# Reading the interface of a minibinder for ANP32A

The target was acidic leucine-rich nuclear phosphoprotein 32 family member A (ANP32A), from the insect group Endopterygota: MEKRIALELRGRNPSQIKELNLDNCRSTTIVGLTDEYINLEILSLNNAGLTTLKGFPTLPKLRKLELSDNRISNGLNFLNGCKKLTHLNLSGNKIAKLETLKPLEEFENLKNLDLFNNEVTNIEDYRNKVFALHPSLKYLDGFDKEDGEAEDSSGEDEDEMNGNNDSEEGIYRIF

The starting design was a helical minibinder of 72 residues: SSGPLTEEEREELRRRIEEVARELREAGMPDYAEQVREAMLEILEKGGPGAREILEYKIRYVERFLRKLRAQ

Structure prediction before any mutation:
Amino acid sequence: MEKRIALELRGRNPSQIKELNLDNCRSTTIVGLTDEYINLEILSLNNAGLTTLKGFPTLPKLRKLELSDNRISNGLNFLNGCKKLTHLNLSGNKIAKLETLKPLEEFENLKNLDLFNNEVTNIEDYRNKVFALHPSLKYLDGFDKEDGEAEDSSGEDEDEMNGNNDSEEGIYRIF
Amino acid sequence: SSGPLTEEEREELRRRIEEVARELREAGMPDYAEQVREAMLEILEKGGPGAREILEYKIRYVERFLRKLRAQ
């Protein structure tokens, strides 16, 4: 992770970065991401092999976080320093229980959550239970709570929800 | 529906599962297509309470994914 971060920085200071793409960097842990990224707004860590979020920095301006296709099963409380999050993509991880999602209640600005291809999506009444835990949540897995057909004429969620499915090749996603 | 799947429901869902898998293969994603197909057919075979709801959700997600991919 640290070597990849240095390559992506290209000699810039951490405070100069608004967007950082660390997709496929192959790290089981958070290493080299510090609280110095005070202006970071978009962070992508798709397919990194992460097993833990321990040591995740406080990023006061982070609004979009992509963590798809990792091995995360718990520890969402390690994201608590990122209070401005509006978009969280956890698709293709190891989340099995609703209780694992409880730390997300602290994110008052969280509007978009993707949990597709996690075991938790197989529980009875999954969608209603997640929306009940996070009443400020607008979209879950690309659909709103009004029957999950977020593909209405507004198109709003298409622009905001273009996480791993739109911004990168969605091919890396696994069920 | 919280009840067990009827044979009619099973056949309908099987056709839709095979359709989204076929579309994924045609989009150049044969490995992803097979993973999707196998996972959904396992849920279909098991059948338990809420199986239709889970399968509907997964099928709709993949259909949305395919639509977004084609719009690129």
């Amino acid at each position: 992770m640290e070597k990849r971060i240095a390559l992506e920085l290209r000699g810039r200071n951490p405070s100069q970065i608004k967007e950082l793409n660390l997709d496929n960097c192959r790290s089981t842990t958070i290493v080299g991401l510090t609280d110095e990224y005070i202006n970071l707004e978009i962070l992508s860590l798709n397919n990194a092999g992460l097993t833990t979020l321990k040591g995740f920095p406080t990023l006061p301006k982070l609004r979009k976080l992509e963590l798809s296709d990792n091995r995360i099963s718990n520890g969402l409380n390690f994201l608590n320093g990122c209070k401005k999050l509006t978009h969280l993509n956890l698709s293709g991880n190891k989340i099995a229980k609703l209780e694992t999602l409880k730390p997300l209640e602290e994110f008052e600005n969280l509007k978009n959550l993707d949990l597709f291809n996690n075991e938790v999506t197989n529980i009875e009444d999954y969608r209603n239970k997640v929306f009940a835990l996070h009443p400020s949540l607008k979209y879950l897995d690309g659909f709103d709570k009004e029957d999950g057909e977020a593909e209405d004429s507004s198109g709003e969620d298409e622009d905001e929800m273009n996480g791993n499915n739109d911004s990168e090749e969605g091919i890396y996603r696994i069920f | 529906s919280s009840g067990p799947l009827t044979e009619e429901e099973r056949e309908e869902l099987r056709r839709r599962i095979e359709e989204v898998a076929r579309e994924l293969r045609e989009a150049g994603m044969p490995d992803y297509a097979e993973q999707v197909r196998e996972a959904m057919l396992e849920i279909l075979e098991k059948g338990g309470p809420g199986a239709r709801e889970i399968l509907e959700y997964k099928i709709r997600y993949v259909e949305r994914f395919l639509r977004k991919l084609r719009a690129q």

The site combined an aromatic and polar surface, around the target's D114, F116, N122, D141 and F143, with an acidic tail ending near the hydrophobic I171, I174 and F175. At the outset, the binder's third helix faced that surface through I54, Y57, K58, R60, Y61 and R64, while its M29 and Y32 met the end of the tail.

Every structure and binding effect described here was predicted by computation, and none was measured. Each variant was built on the best design so far, called the reference, and compared with it.

## Helices 2 and 3 across the site

Grafting Y32F/I54H/Y57N onto the starting design greatly loosened its predicted grip. The binder's Y32 had rested on the target's I174, and I54 on N122. Y57 had lain against F116, T121 and Y126 and hydrogen-bonded to D141. The variant could not be placed reliably on the target. A small asparagine may have covered too little of the tyrosine's footprint, but the three substitutions could not be judged separately.

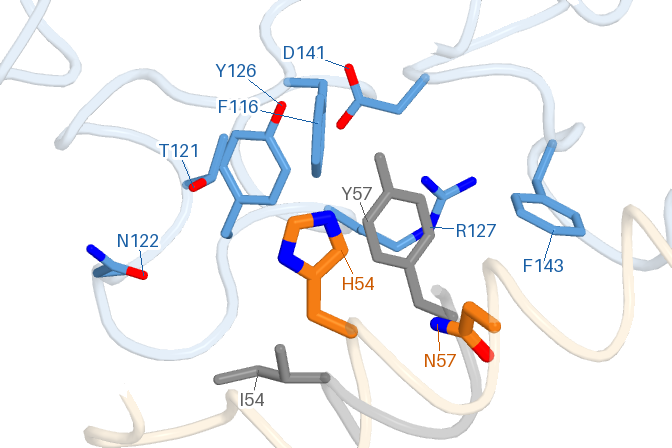
Y57N and I54H near the target's F116, N122 and D141, with old side chains in gray, new ones in orange and target residues in blue. Each close-up shows one of several predicted models, with close polar atoms joined by dashes; only those that persist from model to model count as bonds in the text.

Q35R, in helix 2, was a neutral change in predicted binding. The glutamine had only grazed the target's F175, and although the binder shifted, the arginine found no lasting partner. An acidic target evidently did not reward every added positive charge, and the substitution was left out.

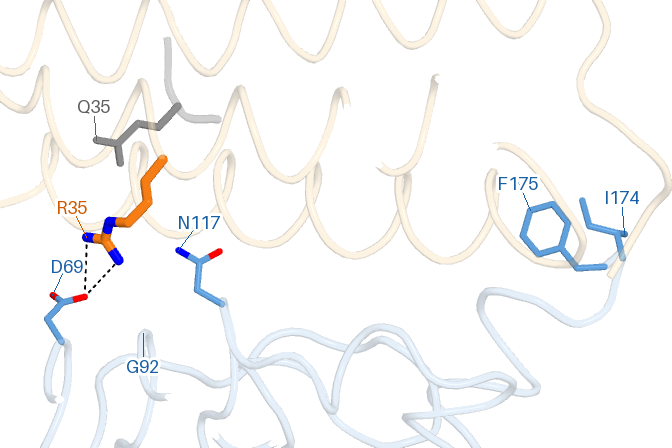
Q35R with the target's D69, N117 and F175.

The Q35R/I43V/L69V variant improved predicted binding and became the reference. The binder moved again, and this time R35 formed a salt bridge with the target's D69. In helix 3, V69 settled against the target's I174, where the leucine had made no consistent contact. Position 43 in helix 2 still only brushed N122, and Y57 lost its packing against T121.

Since Q35R alone had been neutral, one or both valines seemed to matter, perhaps by allowing a pose in which the arginine could reach its partner.

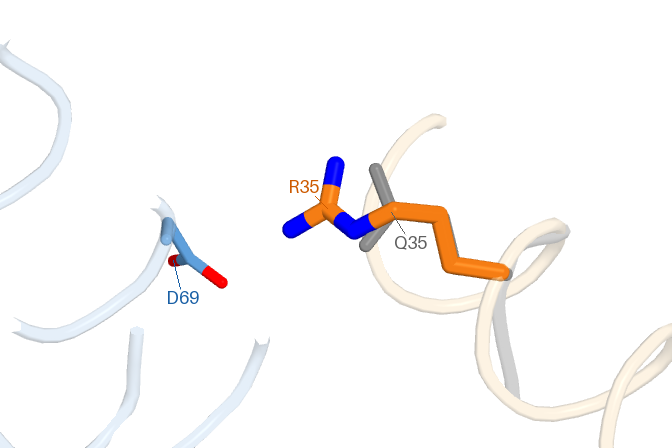
Q35R and the target's D69, with the old binder laid onto the new pose.

When A27E was introduced into helix 1, predicted binding held steady. Neither side chain engaged the target, which probably explained why the extra negative charge was tolerated. The reference kept its alanine.

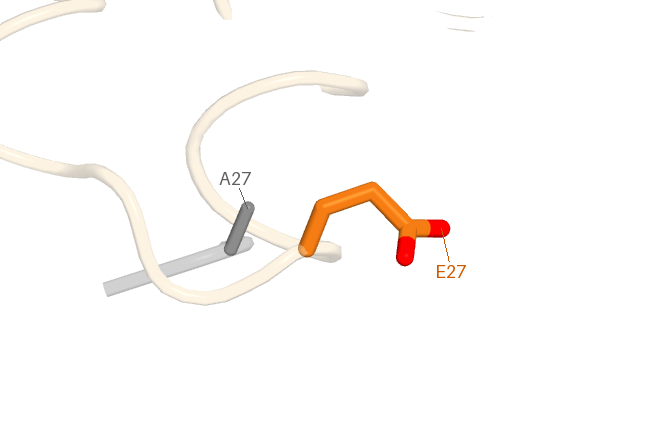
A27E, with no target residue close enough to be drawn.

## The inner face of helix 3

Grafting Y61Q onto the reference sharply weakened its modelled hold. The tyrosine had hydrogen-bonded to the target's D114 while lying against D114, F116 and D141, and without it no dependable pose emerged. Glutamine can also donate hydrogen bonds, so the likely deficit was the broad, rigid ring that supplied packing and positioned the hydroxyl.

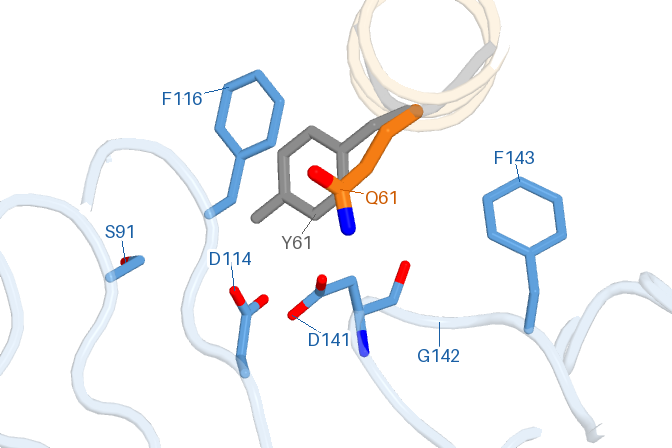
Y61Q near the target's D114, F116 and D141, with the variant laid onto the earlier design's pose.

F65V, one helical turn along, was a predicted improvement and was carried forward. The phenylalanine had leaned on the target's I174, whereas the valine met F175, as the binder's Y32 now did too. R60 exchanged a backbone hydrogen bond for packing against the target's D147, and R64 left G142 and gained a salt bridge with E149. The smaller side chain may have let the tail settle more comfortably along the binder.

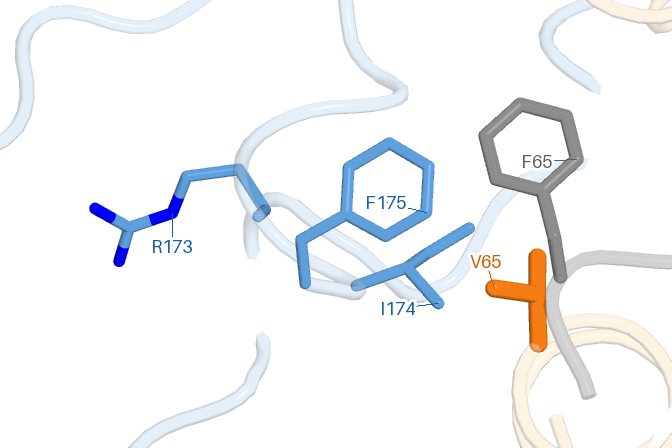
F65V with the target's R173, I174 and F175.

## Along the acidic tail

The D31E/Y32F/K68R variant reduced predicted binding and was set aside. In helix 2, D31 and Y32 had both made backbone hydrogen bonds with the target's E168, despite D31 sharing its charge. In the shifted pose, E31 lost contact and F32 moved from F175 to F116. R68, in helix 3, preserved the lysine's salt bridge with D152 but not its packing on I174.

Elsewhere, Y57 gained a hydrogen bond to the target's R127 and R60 regained one to the D147 backbone, while the R64 salt bridge with E149 broke. Together, three conservative substitutions had rearranged much of the interface, with no single one identifiable as the cause.

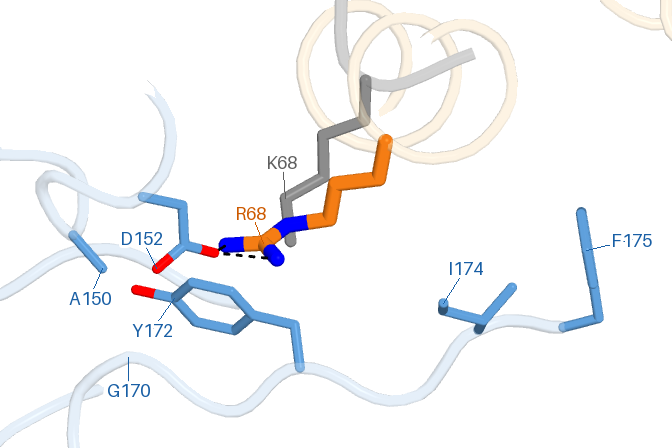
K68R with the target's D152, I174 and F175.

When Q72E was introduced at the binder's C-terminus, predicted binding declined steeply. The glutamine had merely skimmed the target's M161 and N162, and the glutamate still skimmed N162. Yet the pose moved, separating Y32 from E168 and F175 and undoing the packing of R60 on D147. Repulsion from the acidic tail was a plausible cause: unlike position 27, this position lay beside it. Q72 stayed.

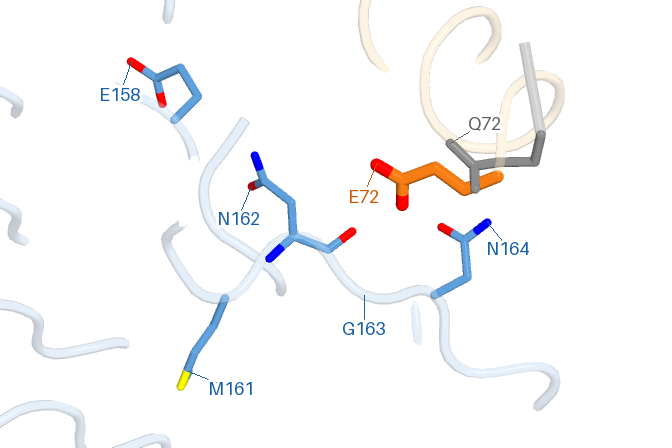
Q72E with the target's E158, M161 and N162.

Grafting P30R onto the start of helix 2 loosened the predicted grip. The proline had sat against the target's E168, but the arginine hardly reached it and formed no salt bridge. A new hydrogen bond from Y57 to the target's R127 did not compensate. Proline often suits the beginning of a helix, and its rigidity may have helped present this corner to the tail.

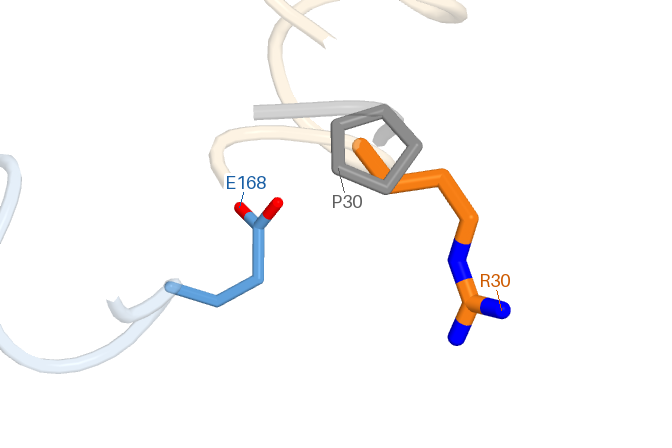
P30R with the target's E168.

## The flanks of the site

I54M, early in helix 3, was a setback in the predictions. Both side chains lay against the target's N122, and the binder's Y32 even gained a contact with I171. The contacts did not explain the loss, and isoleucine was retained.

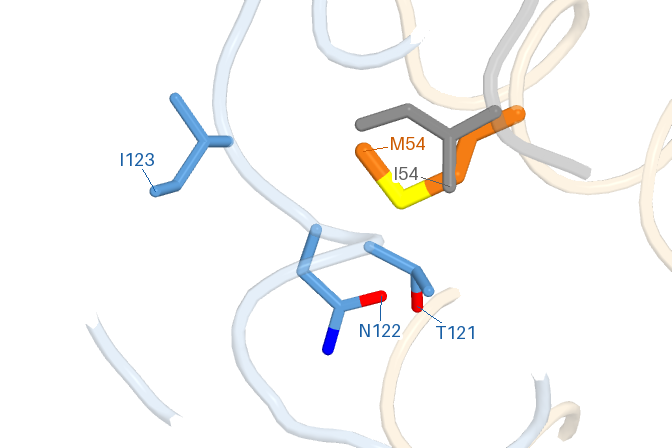
I54M with the target's T121, N122 and I123.

The M29K/Y32F/R60Q variant greatly reduced predicted binding and had no trustworthy pose. M29, in the loop before helix 2, had covered the target's I171, Y32 had engaged E168 and F175, and R60 had formed a salt bridge with D147. The variant put a charge at a hydrophobic contact and removed one from an ion pair, and either could have been costly. Y32F had again appeared in a losing combination, but its own effect remained unknown.

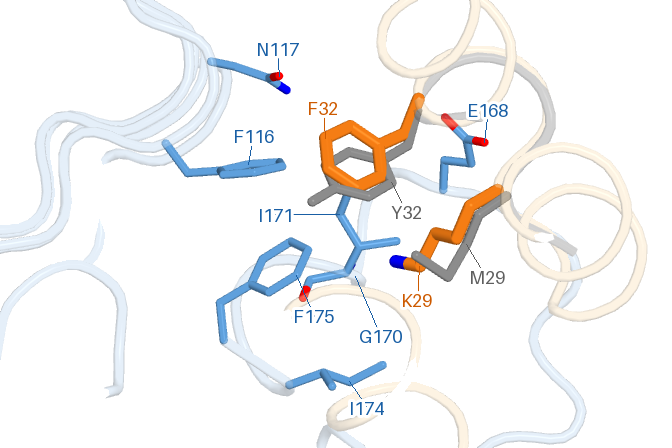
Y32F and M29K near the target's E168, I171 and F175, with the variant laid onto the earlier design's pose.

When I54V/R64S/V65M was introduced into helix 3, modelled binding fell sharply, and no convincing complex formed. I54 had contacted the target's N122, and V65 its F175. R64 had lain along F143 and paired with E149, and serine had neither the reach nor the charge to replace it. Methionine also restored bulk where a smaller residue had helped, though the blame could not be divided.

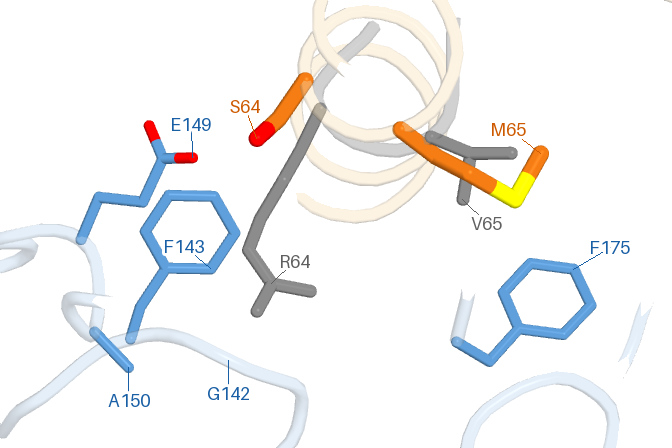
R64S and V65M near the target's F143, E149 and F175, with the variant laid onto the earlier design's pose.

## Around the target's F116

Grafting V36A onto helix 2 weakened the predicted grip considerably. The valine had only lightly touched the target's F116 and N117, and the alanine made no stable contact. So small a change in contacts hardly accounted for so large a loss. V36 may also have supported the packing of the binder's own helices.

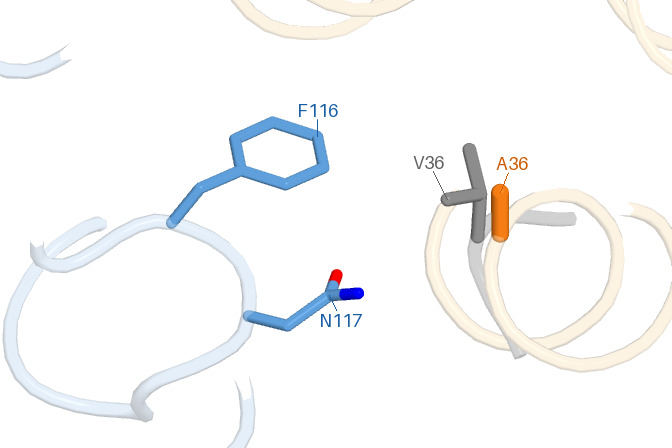
V36A with the target's F116 and N117.

Y61D was a major predicted setback, leaving the binder without a reliable pose. It removed the ring from the target's F116 and the hydrogen bond donor from D114, and placed a negative charge near D114 and D141. Repulsion may have contributed, but uncharged glutamine had also failed here, so losing the tyrosine was the shared explanation.

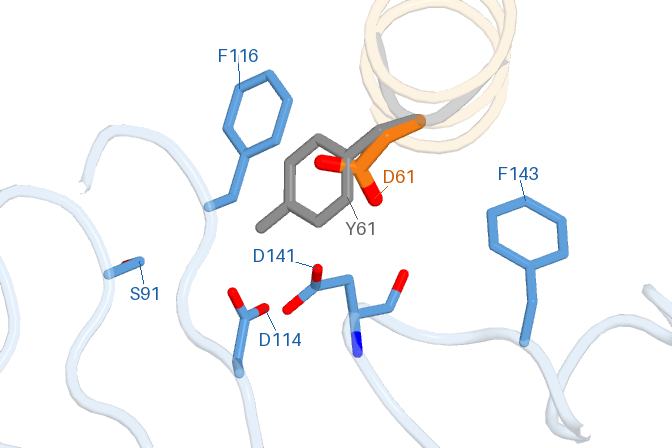
Y61D near the target's D114, F116 and D141, with the variant laid onto the earlier design's pose.

The Y57H variant improved predicted binding and became the reference. In the preceding design, this helix 3 tyrosine had lain against the target's Y126, R127 and D141, hydrogen-bonding to D141. The histidine kept the R127 contact and bonded to D147 instead, while the binder's V36 now rested properly on F116. A compact polar ring seemed to fit this spot better. Asparagine had been tried only with other substitutions, so whether a ring was essential stayed open.

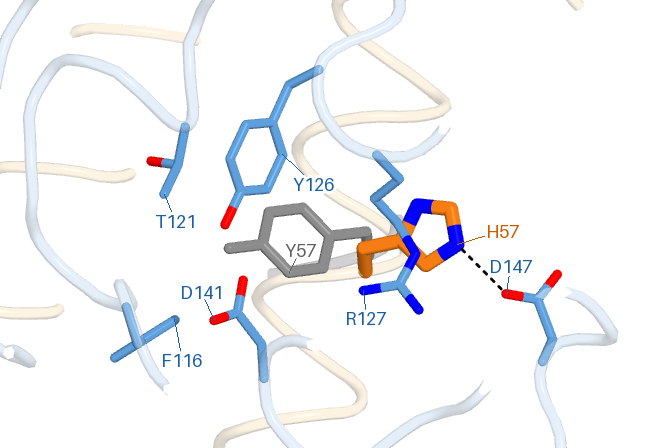
Y57H with the target's R127, D141 and D147.

When R35G/K58N/K68A was introduced, predicted binding dropped heavily and no credible pose remained. R35 had paired with the target's D69. K58 had stretched across F116 to hydrogen-bond with T121 and N122, and K68 had combined packing on I174 with a salt bridge to D152. Removing three positive charges, along with the long side chains carrying them, probably cost both attraction and packing, though their individual shares were unresolved.

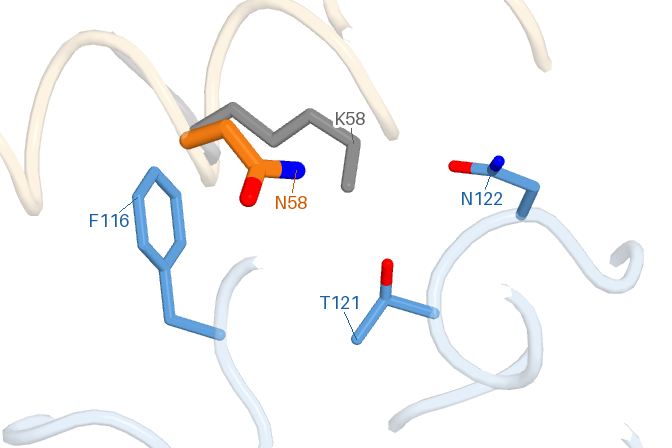
K58N near the target's F116, T121 and N122, with the variant laid onto the earlier design's pose.

## The whole interface

The best design overall carried Q35R/I43V/Y57H/F65V/L69V. It was predicted to bind far better than the starting design, with a confidently modelled interface.

Its sequence was: SSGPLTEEEREELRRRIEEVARELREAGMPDYAERVREAMLEVLEKGGPGAREILEHKIRYVERVLRKVRAQ

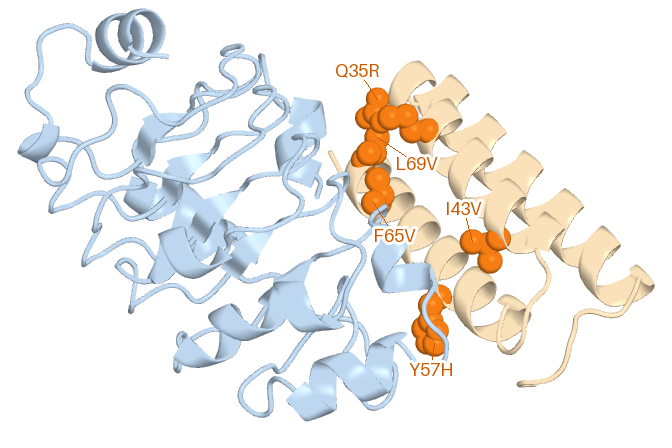
The final complex, with the target in pale blue, the binder in pale orange and side chains that differ from the start as orange spheres.

The predictions favored a binder centered on helix 3, with tyrosine at 61 to cover the target's F116 and bond to D114, and histidine at 57 to meet R127 and D147. The binder's V36, K58 and V62 completed the packing around F116, while isoleucine at 54 lay against N122. The target's hydrophobic tail end was best served by valines at binder positions 65 and 69, alongside M29 and Y32.

Around these contacts, the predictions favored long basic side chains with specific target partners: R35 with D69, R60 with D147, R67 and R64 beside E149, and K68 with D152. Their support came from modelled contacts and combined substitutions, so their individual worth was less certain. The changes to avoid were swapping Y61 for a smaller polar residue, shrinking V36, replacing P30 with arginine or I54 with methionine, stripping away the basic residues, and adding negative charge at position 72 beside the acidic tail.